# Designing a minibinder for a DUF433 domain-containing protein

The target is a bacterial DUF433 domain-containing protein.

Target sequence: MTLASNGQVAIIRTERGLAIAGTRITVYDVMDYLKAQYPPKLIREKLGLNDEQIHSALAYIETHRTEVEAEYQECLRTAAEIRQYWEERNRERFAKIAAIPPKPDQEALRAKLQAWKARIEAQS

Starting binder sequence: SEEERIKKEKEALEIFFALLGIDFKDHLKELVKEFFKEEKEKKSRAYYLFDRKSAEEYLISIYFDRAKKELNQ

Computed backbone of the complex, before any changes:
Amino acid sequence: MTLASNGQVAIIRTERGLAIAGTRITVYDVMDYLKAQYPPKLIREKLGLNDEQIHSALAYIETHRTEVEAEYQECLRTAAEIRQYWEERNRERFAKIAAIPPKPDQEALRAKLQAWKARIEAQS
Amino acid sequence: SEEERIKKEKEALEIFFALLGIDFKDHLKELVKEFFKEEKEKKSRAYYLFDRKSAEEYLISIYFDRAKKELNQ
Repeated sequence: MTLASNGQVAIIRTERGLAIAGTRITVYDVMDYLKAQYPPKLIREKLGLNDEQIHSALAYIETHRTEVEAEYQECLRTAAEIRQYWEERNRERFAKIAAIPPKPDQEALRAKLQAWKARIEAQS
Repeated sequence: SEEERIKKEKEALEIFFALLGIDFKDHLKELVKEFFKEEKEKKSRAYYLFDRKSAEEYLISIYFDRAKKELNQ
């Protein structure tokens, strides 16, 4: 018995939203790159997909454009709300931590931290 | 790469917290537990949008931005 395989990959509804079957990649992840104007070949490489997976996702998006766009905007809004909440939570927690006096005789650690700070600033 | 940036930010935080006598790895584990506990109780999409790794990276990024501001005083 031969079940034909044509290389198409299902886009399935999950608790994460519309996802490429067999992966954790959603159509919204693909939308991020589309909005950044990446060509499909680069999107495939960035997301670690094969040709059938990226082709199926792009076809799904085009066929269901209005619904995918609405869900994508909802994901962006939800992510922004979550970020705002946790940034506020962590602002207070971090302020308490930053008030802790540094331990004495930690010159090696301070030097390492300054080296990391300088390296990070030079990368911009 | 994004992965290398997060790794460097985590390492810097480990050093910063060590100066304060805090094990950042243990602190991060507690933050992640709190994140998922609260998002589950709120029935938030965050509970389903994040896995442990992505939540860790998210919290690292927030903490690093704060630590950087403190170090540039």

All structures and binding effects here are computed, and none has been tested experimentally.

## Around the target's F94 and I97

The first mutant carries L20->R in binder helix 1. The starting design has no reliable placement on the target, so the leucine's contacts are unknown. Is this an upgrade?

Prediction: Yes, and it becomes the best design so far. R20 rests against target I97 and I100 and hydrogen-bonds to their backbones. A target helix ends here, so arginine probably satisfies exposed carbonyls, which leucine's side chain cannot do.

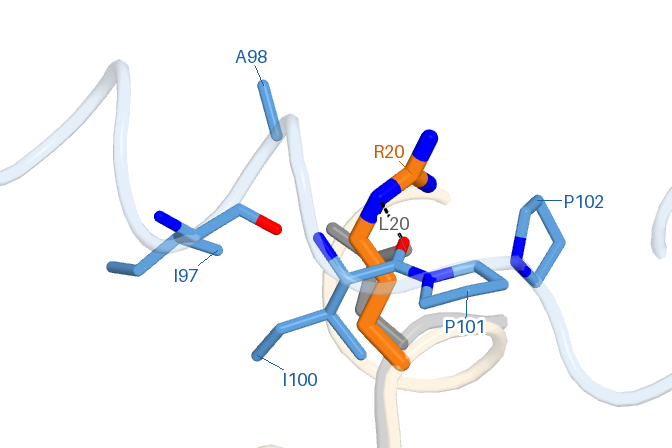
L20->R near target I97 and I100, with the old side chain gray, the new one orange and target residues blue. Throughout, dashed lines are the polar contacts of just the one model drawn; the text follows the consensus of the predictions, so the two can differ.

Binder F16 lies against target F94, A98 and L113, while binder R20 holds target I97 and I100. Does pairing F16->M with R20->H help, hurt or do neither?

Prediction: It hurts. H20 keeps the backbone hydrogen bonds, but M16 touches only target L113. Lost aromatic packing is a plausible cause, though the substitutions are not tested separately.

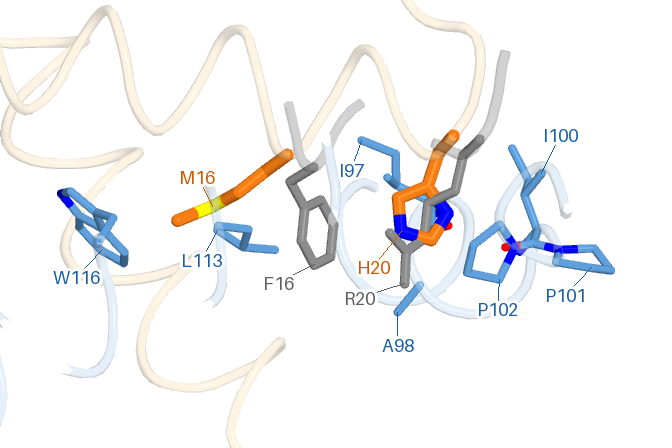
F16->M and R20->H with target I97, I100 and L113.

In binder helix 4, A67 touches target F94. Does A67->L improve the fit?

Prediction: No, binding is about the same, so alanine stays. L67 meets the same ring, and the extra bulk finds no new partner. Nearby, binder Y63 gains a hydrogen bond to target N90, while binder F17 loses touch with target F94.

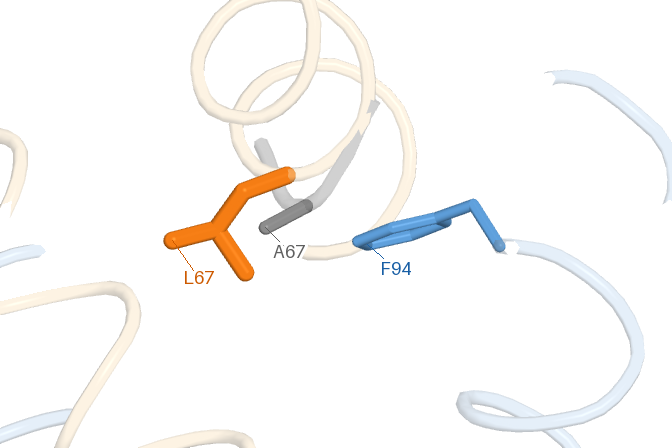
A67->L beside target F94.

## The target's loops and the interface edges

Binder R20 bonds to the backbone of target I97 and I100, whereas binder L49, in helix 3, only grazes target R16 and T78. Is R20->Y with L49->Y an upgrade?

Prediction: No, it is a large downgrade, with no dependable binding arrangement. A rigid tyrosine may be unable to reproduce arginine's hydrogen bonds, but either substitution could contribute.

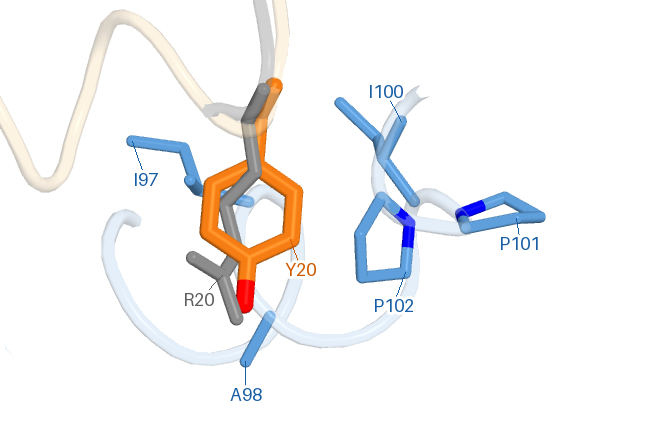
R20->Y with target I97, I100 and P102.

L49->A trims the side chain that skims target R16 and T78. Is it helpful, harmful or neutral?

Prediction: Neutral, and it is not kept. A49 brushes target R16 and R24, and binder Y58 loses a hydrogen bond to target A79. The leucine apparently contributes little in this design.

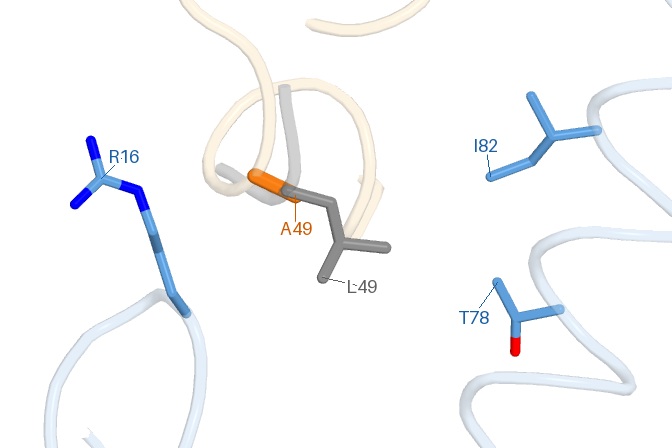
L49->A near target R16, T78 and I82.

R20->I replaces only the arginine bonded to target I97 and I100. Does it improve complementarity?

Prediction: No, binding worsens sharply, and the binder cannot be placed with confidence. Like the original leucine, isoleucine has no side-chain hydrogen-bond donor, which suggests that hydrophobic contact is not enough here.

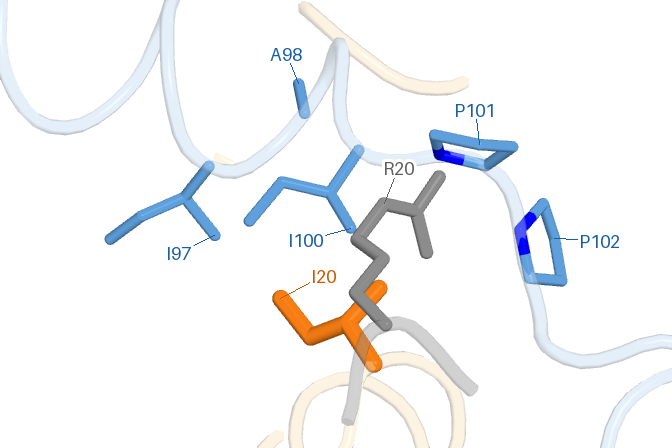
R20->I with target I97, A98 and I100.

Binder L49 sits at the fringe of target R16 and T78, and binder E70 leans on target A98. Are L49->F and E70->R together an upgrade?

Prediction: No, they are a sideways move, and neither is retained. F49 scarcely reaches target R16, and R70 still meets target A98. New polar links from binder K8 and E11 to target W116, R119 and Q123 bring no evident benefit.

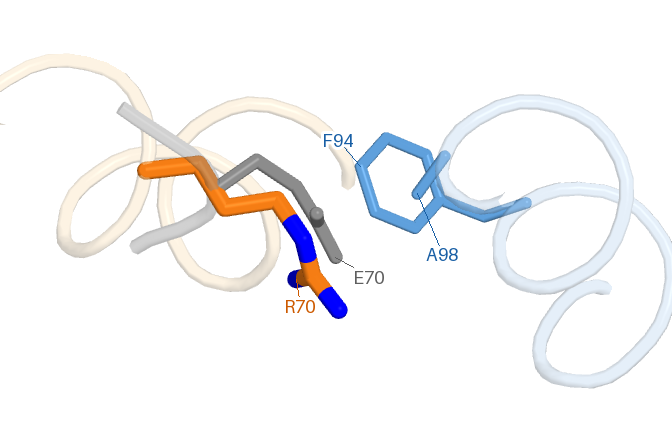
E70->R near target F94 and A98.

Near the binder's C terminus, N72 hydrogen-bonds to target K117. How would you rate N72->R?

Prediction: Neutral, so asparagine remains. R72 only skims target I120 and S124. The backbone of binder L71 takes over the bond to target K117, perhaps offsetting the loss.

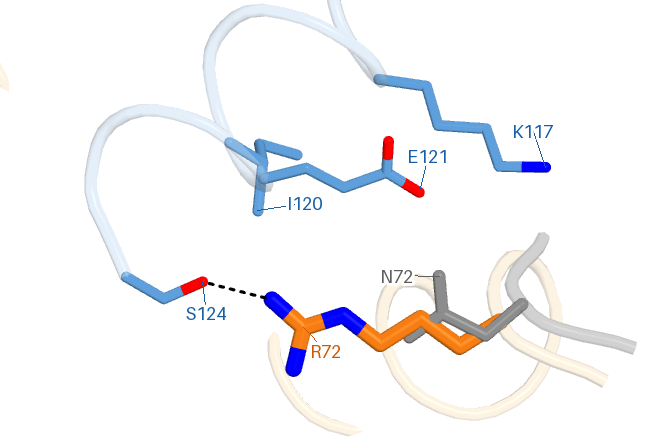
N72->R with target K117, I120 and S124.

Binder Y48, in helix 3, rests on target E15. Does Y48->Q make a better match?

Prediction: No, binding is essentially unchanged, and tyrosine stays. Q48 makes faint contact with target E15 and R16. Binder R45 now meets target T78, and the binder's L49 backbone bonds to target R16, which may compensate.

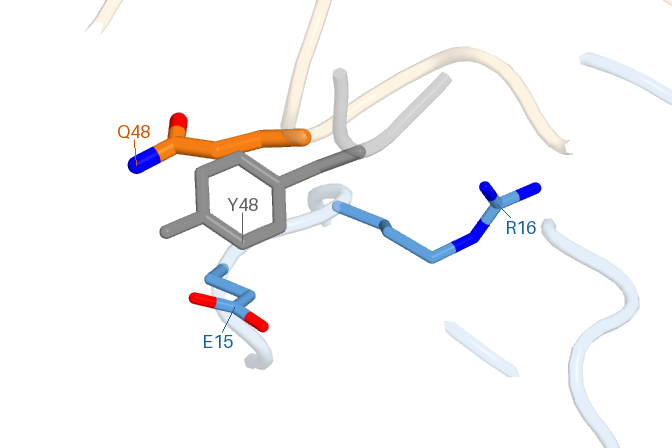
Y48->Q beside target E15 and R16.

Binder loop residue G21 just reaches target K103, much as binder L49 does target R16 and T78. Is G21->Q plus L49->Q a step up?

Prediction: No, it is a step sideways and is not adopted. Q21 settles against target K103, while Q49 grazes target R16. These peripheral contacts seem to count for little.

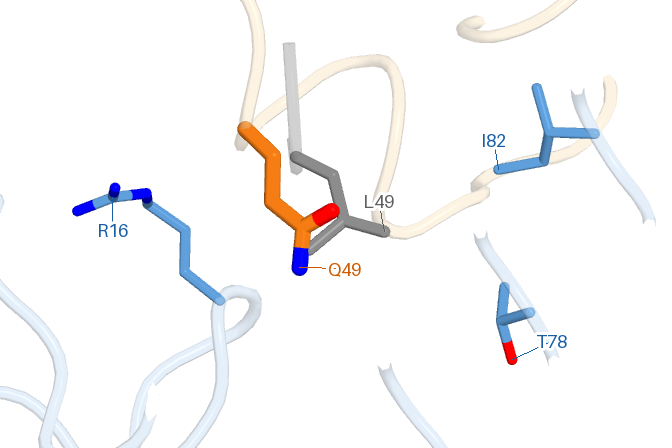
L49->Q near target R16, T78 and I82.

## Along the target helix from C75 to A98

Binder D65 forms a salt bridge with target R83 but lies near the like-charged target E87. Binder R20 bonds to target I97 and I100. Does R20->P with D65->L help, hurt or do neither?

Prediction: It hurts greatly, leaving no trustworthy model of the complex. Proline cannot donate hydrogen bonds and may distort helix 1, while leucine cannot form the salt bridge. Their shares of the loss are unknown.

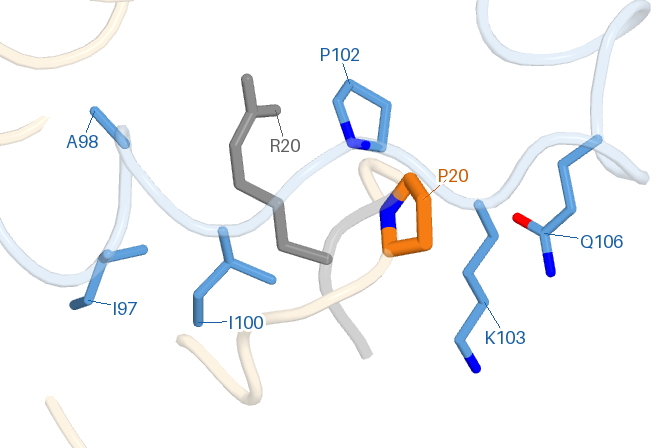
R20->P laid onto the earlier design's pose, near target I97, I100 and P102.

Binder F17 nestles against target F94 and I97, close to where binder R20 holds target I97 and I100. Do F17->V and R20->Y improve the fit?

Prediction: No, binding is far worse, and no convincing placement emerges. Valine may give up useful packing, but the result resembles the other tyrosine mutant at position 20, pointing tentatively to the lost arginine.

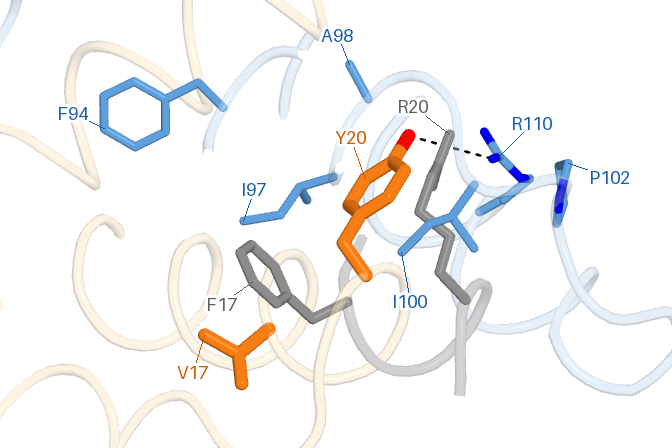
F17->V and R20->Y with target F94, I97 and I100.

In binder helix 4, Y58 contacts target I82 and R83 and hydrogen-bonds to the backbone of target A79 and R83. Is Y58->M an upgrade?

Prediction: Yes, a large one, and this is now the best design so far. M58 gives up the hydrogen bonds but adds target W86 to its packing partners. Binder L49 closes onto target C75 and A79, and binder E3 gains a salt bridge with target K46. The slimmer, flexible methionine probably lets the helices seat more snugly.

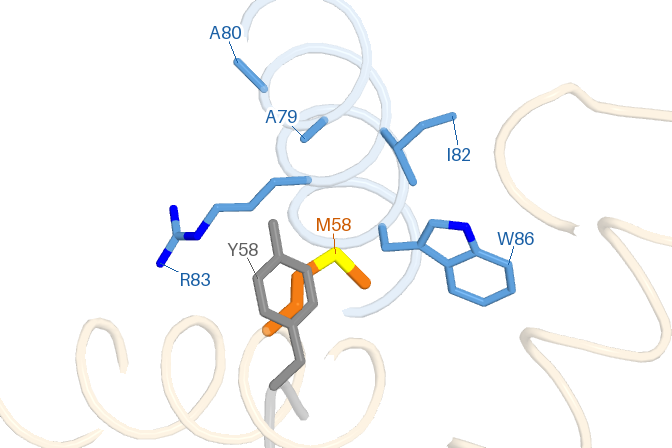
Y58->M among target A79, I82, R83 and W86.

With M58 in the binder, its A67 still touches target F94. How does A67->L rate in this setting?

Prediction: Neutral, and the mutant is set aside. Leucine contacts that same ring and nothing changes elsewhere, which suggests the site accepts either size.

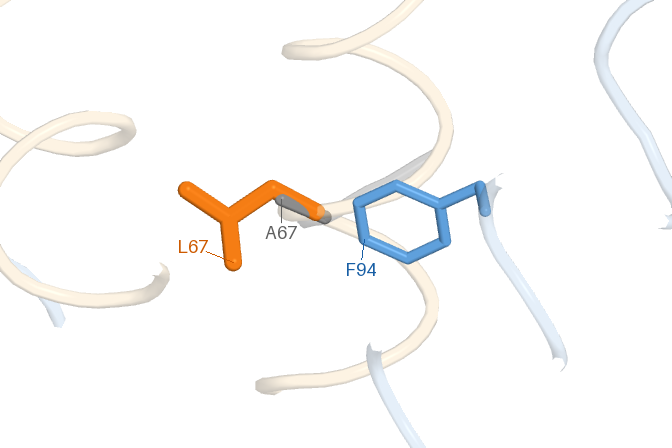
A67->L next to target F94.

Binder Y48 touches target E15 and bonds through its backbone to target R16. Binder I62 lies across target R83, W86 and E87. Do Y48->I and I62->F improve complementarity?

Prediction: No, binding worsens. I48 rests on target R16, and F62 shifts to target E87, N90 and R91. Binder M58 loses target I82 and W86, so the bulky ring may disturb this patch, although its effect is not isolated.

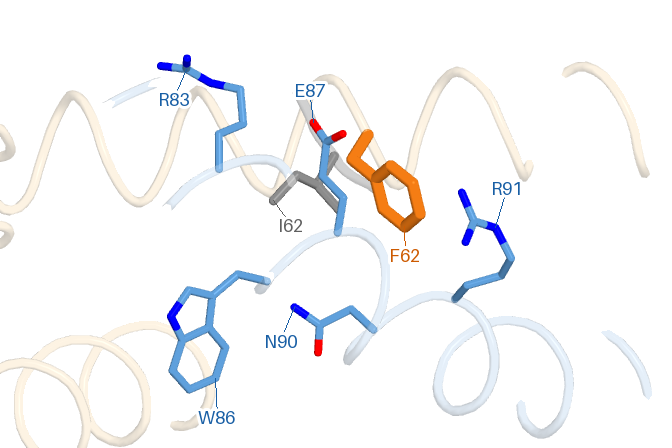
I62->F with target R83, W86, E87 and N90.

I62->D alone replaces the side chain spanning target R83, W86 and E87. Is it an upgrade over the best design so far?

Prediction: No, it is a downgrade. D62 keeps only target E87, bringing negative charges together, and binder E3 loses its salt bridge to target K46. Repulsion and reduced hydrophobic packing are the likely causes.

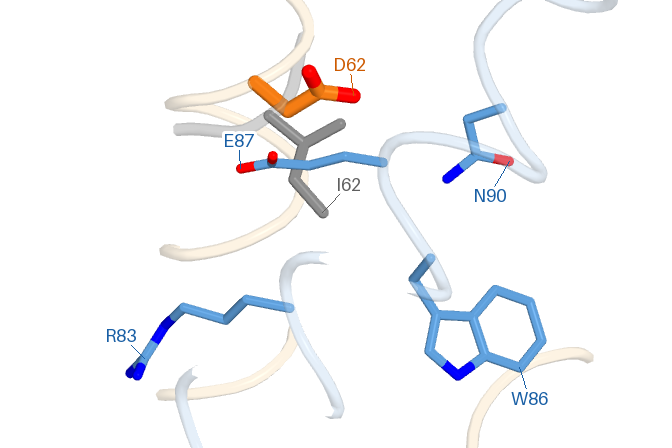
I62->D near target R83, W86 and E87.

## Around the target's C-terminal helix

Binder A67 contacts target F94, while binder N72 has no consistent partner in the current design. Does combining A67->L with N72->L help, hurt or do neither?

Prediction: It helps, and both substitutions carry forward. L67 stays on target F94, L72 lies against target I120 and E121, and binder F64 picks up target W116. Since A67->L alone is neutral, the gain probably comes from nonpolar packing by L72, possibly in cooperation with L67.

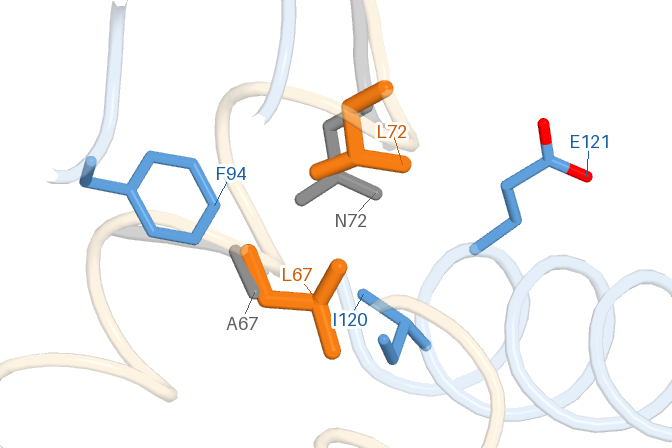
A67->L and N72->L with target F94, I120 and E121.

Binder K8 lies against target W116 and near the like-charged target R119. E41, in binder helix 2, makes no lasting contact. Do K8->E and E41->R improve the match?

Prediction: No, binding stays about level, and neither is kept. E8 hardly reaches target W116, and R41 finds no steady partner. Any relief from repulsion may be cancelled by lost packing.

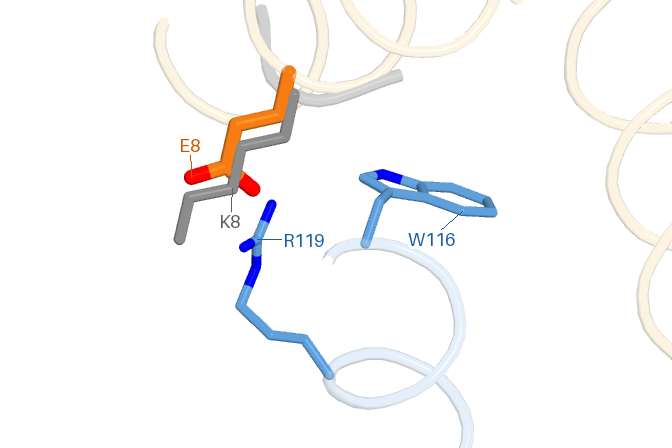
K8->E beside target W116 and R119.

## The interface as a whole

The best design overall carries L20->R, Y58->M, A67->L and N72->L, and is predicted to bind far better than the start.

Final binder sequence: SEEERIKKEKEALEIFFALRGIDFKDHLKELVKEFFKEEKEKKSRAYYLFDRKSAEEMLISIYFDRLKKELLQ

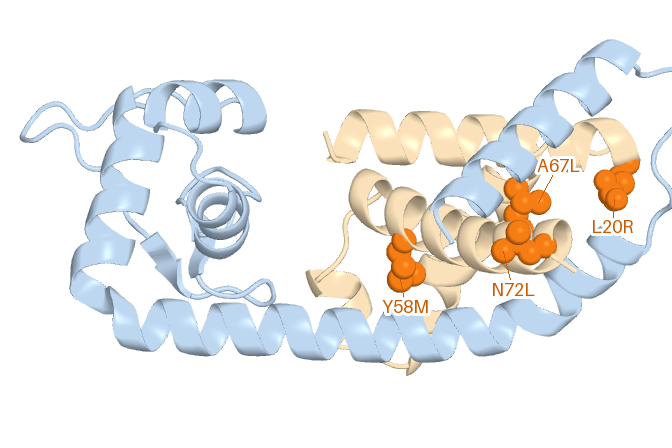
The final complex, with the target pale blue, the binder pale orange and side chains that differ from the start as orange spheres.

The predictions favor arginine at binder position 20, where it can hydrogen-bond to the target backbone around I100. Against target R83 and W86, they favor flexible methionine at 58 and compact, hydrophobic isoleucine at 62. Leucine at 72, tested alongside leucine at 67, appears to suit target I120. Aromatic F16 and salt-bridging D65 in the binder also look worth keeping, though that evidence comes from combined substitutions. Binder positions 8, 21, 41, 48, 49 and 70 each accept some change without a clear gain.

The models disfavor purely hydrophobic side chains at 20, tyrosine at 58 and a negative charge at 62. Less certainly, they also argue against tyrosine at 20 and a large ring at 62.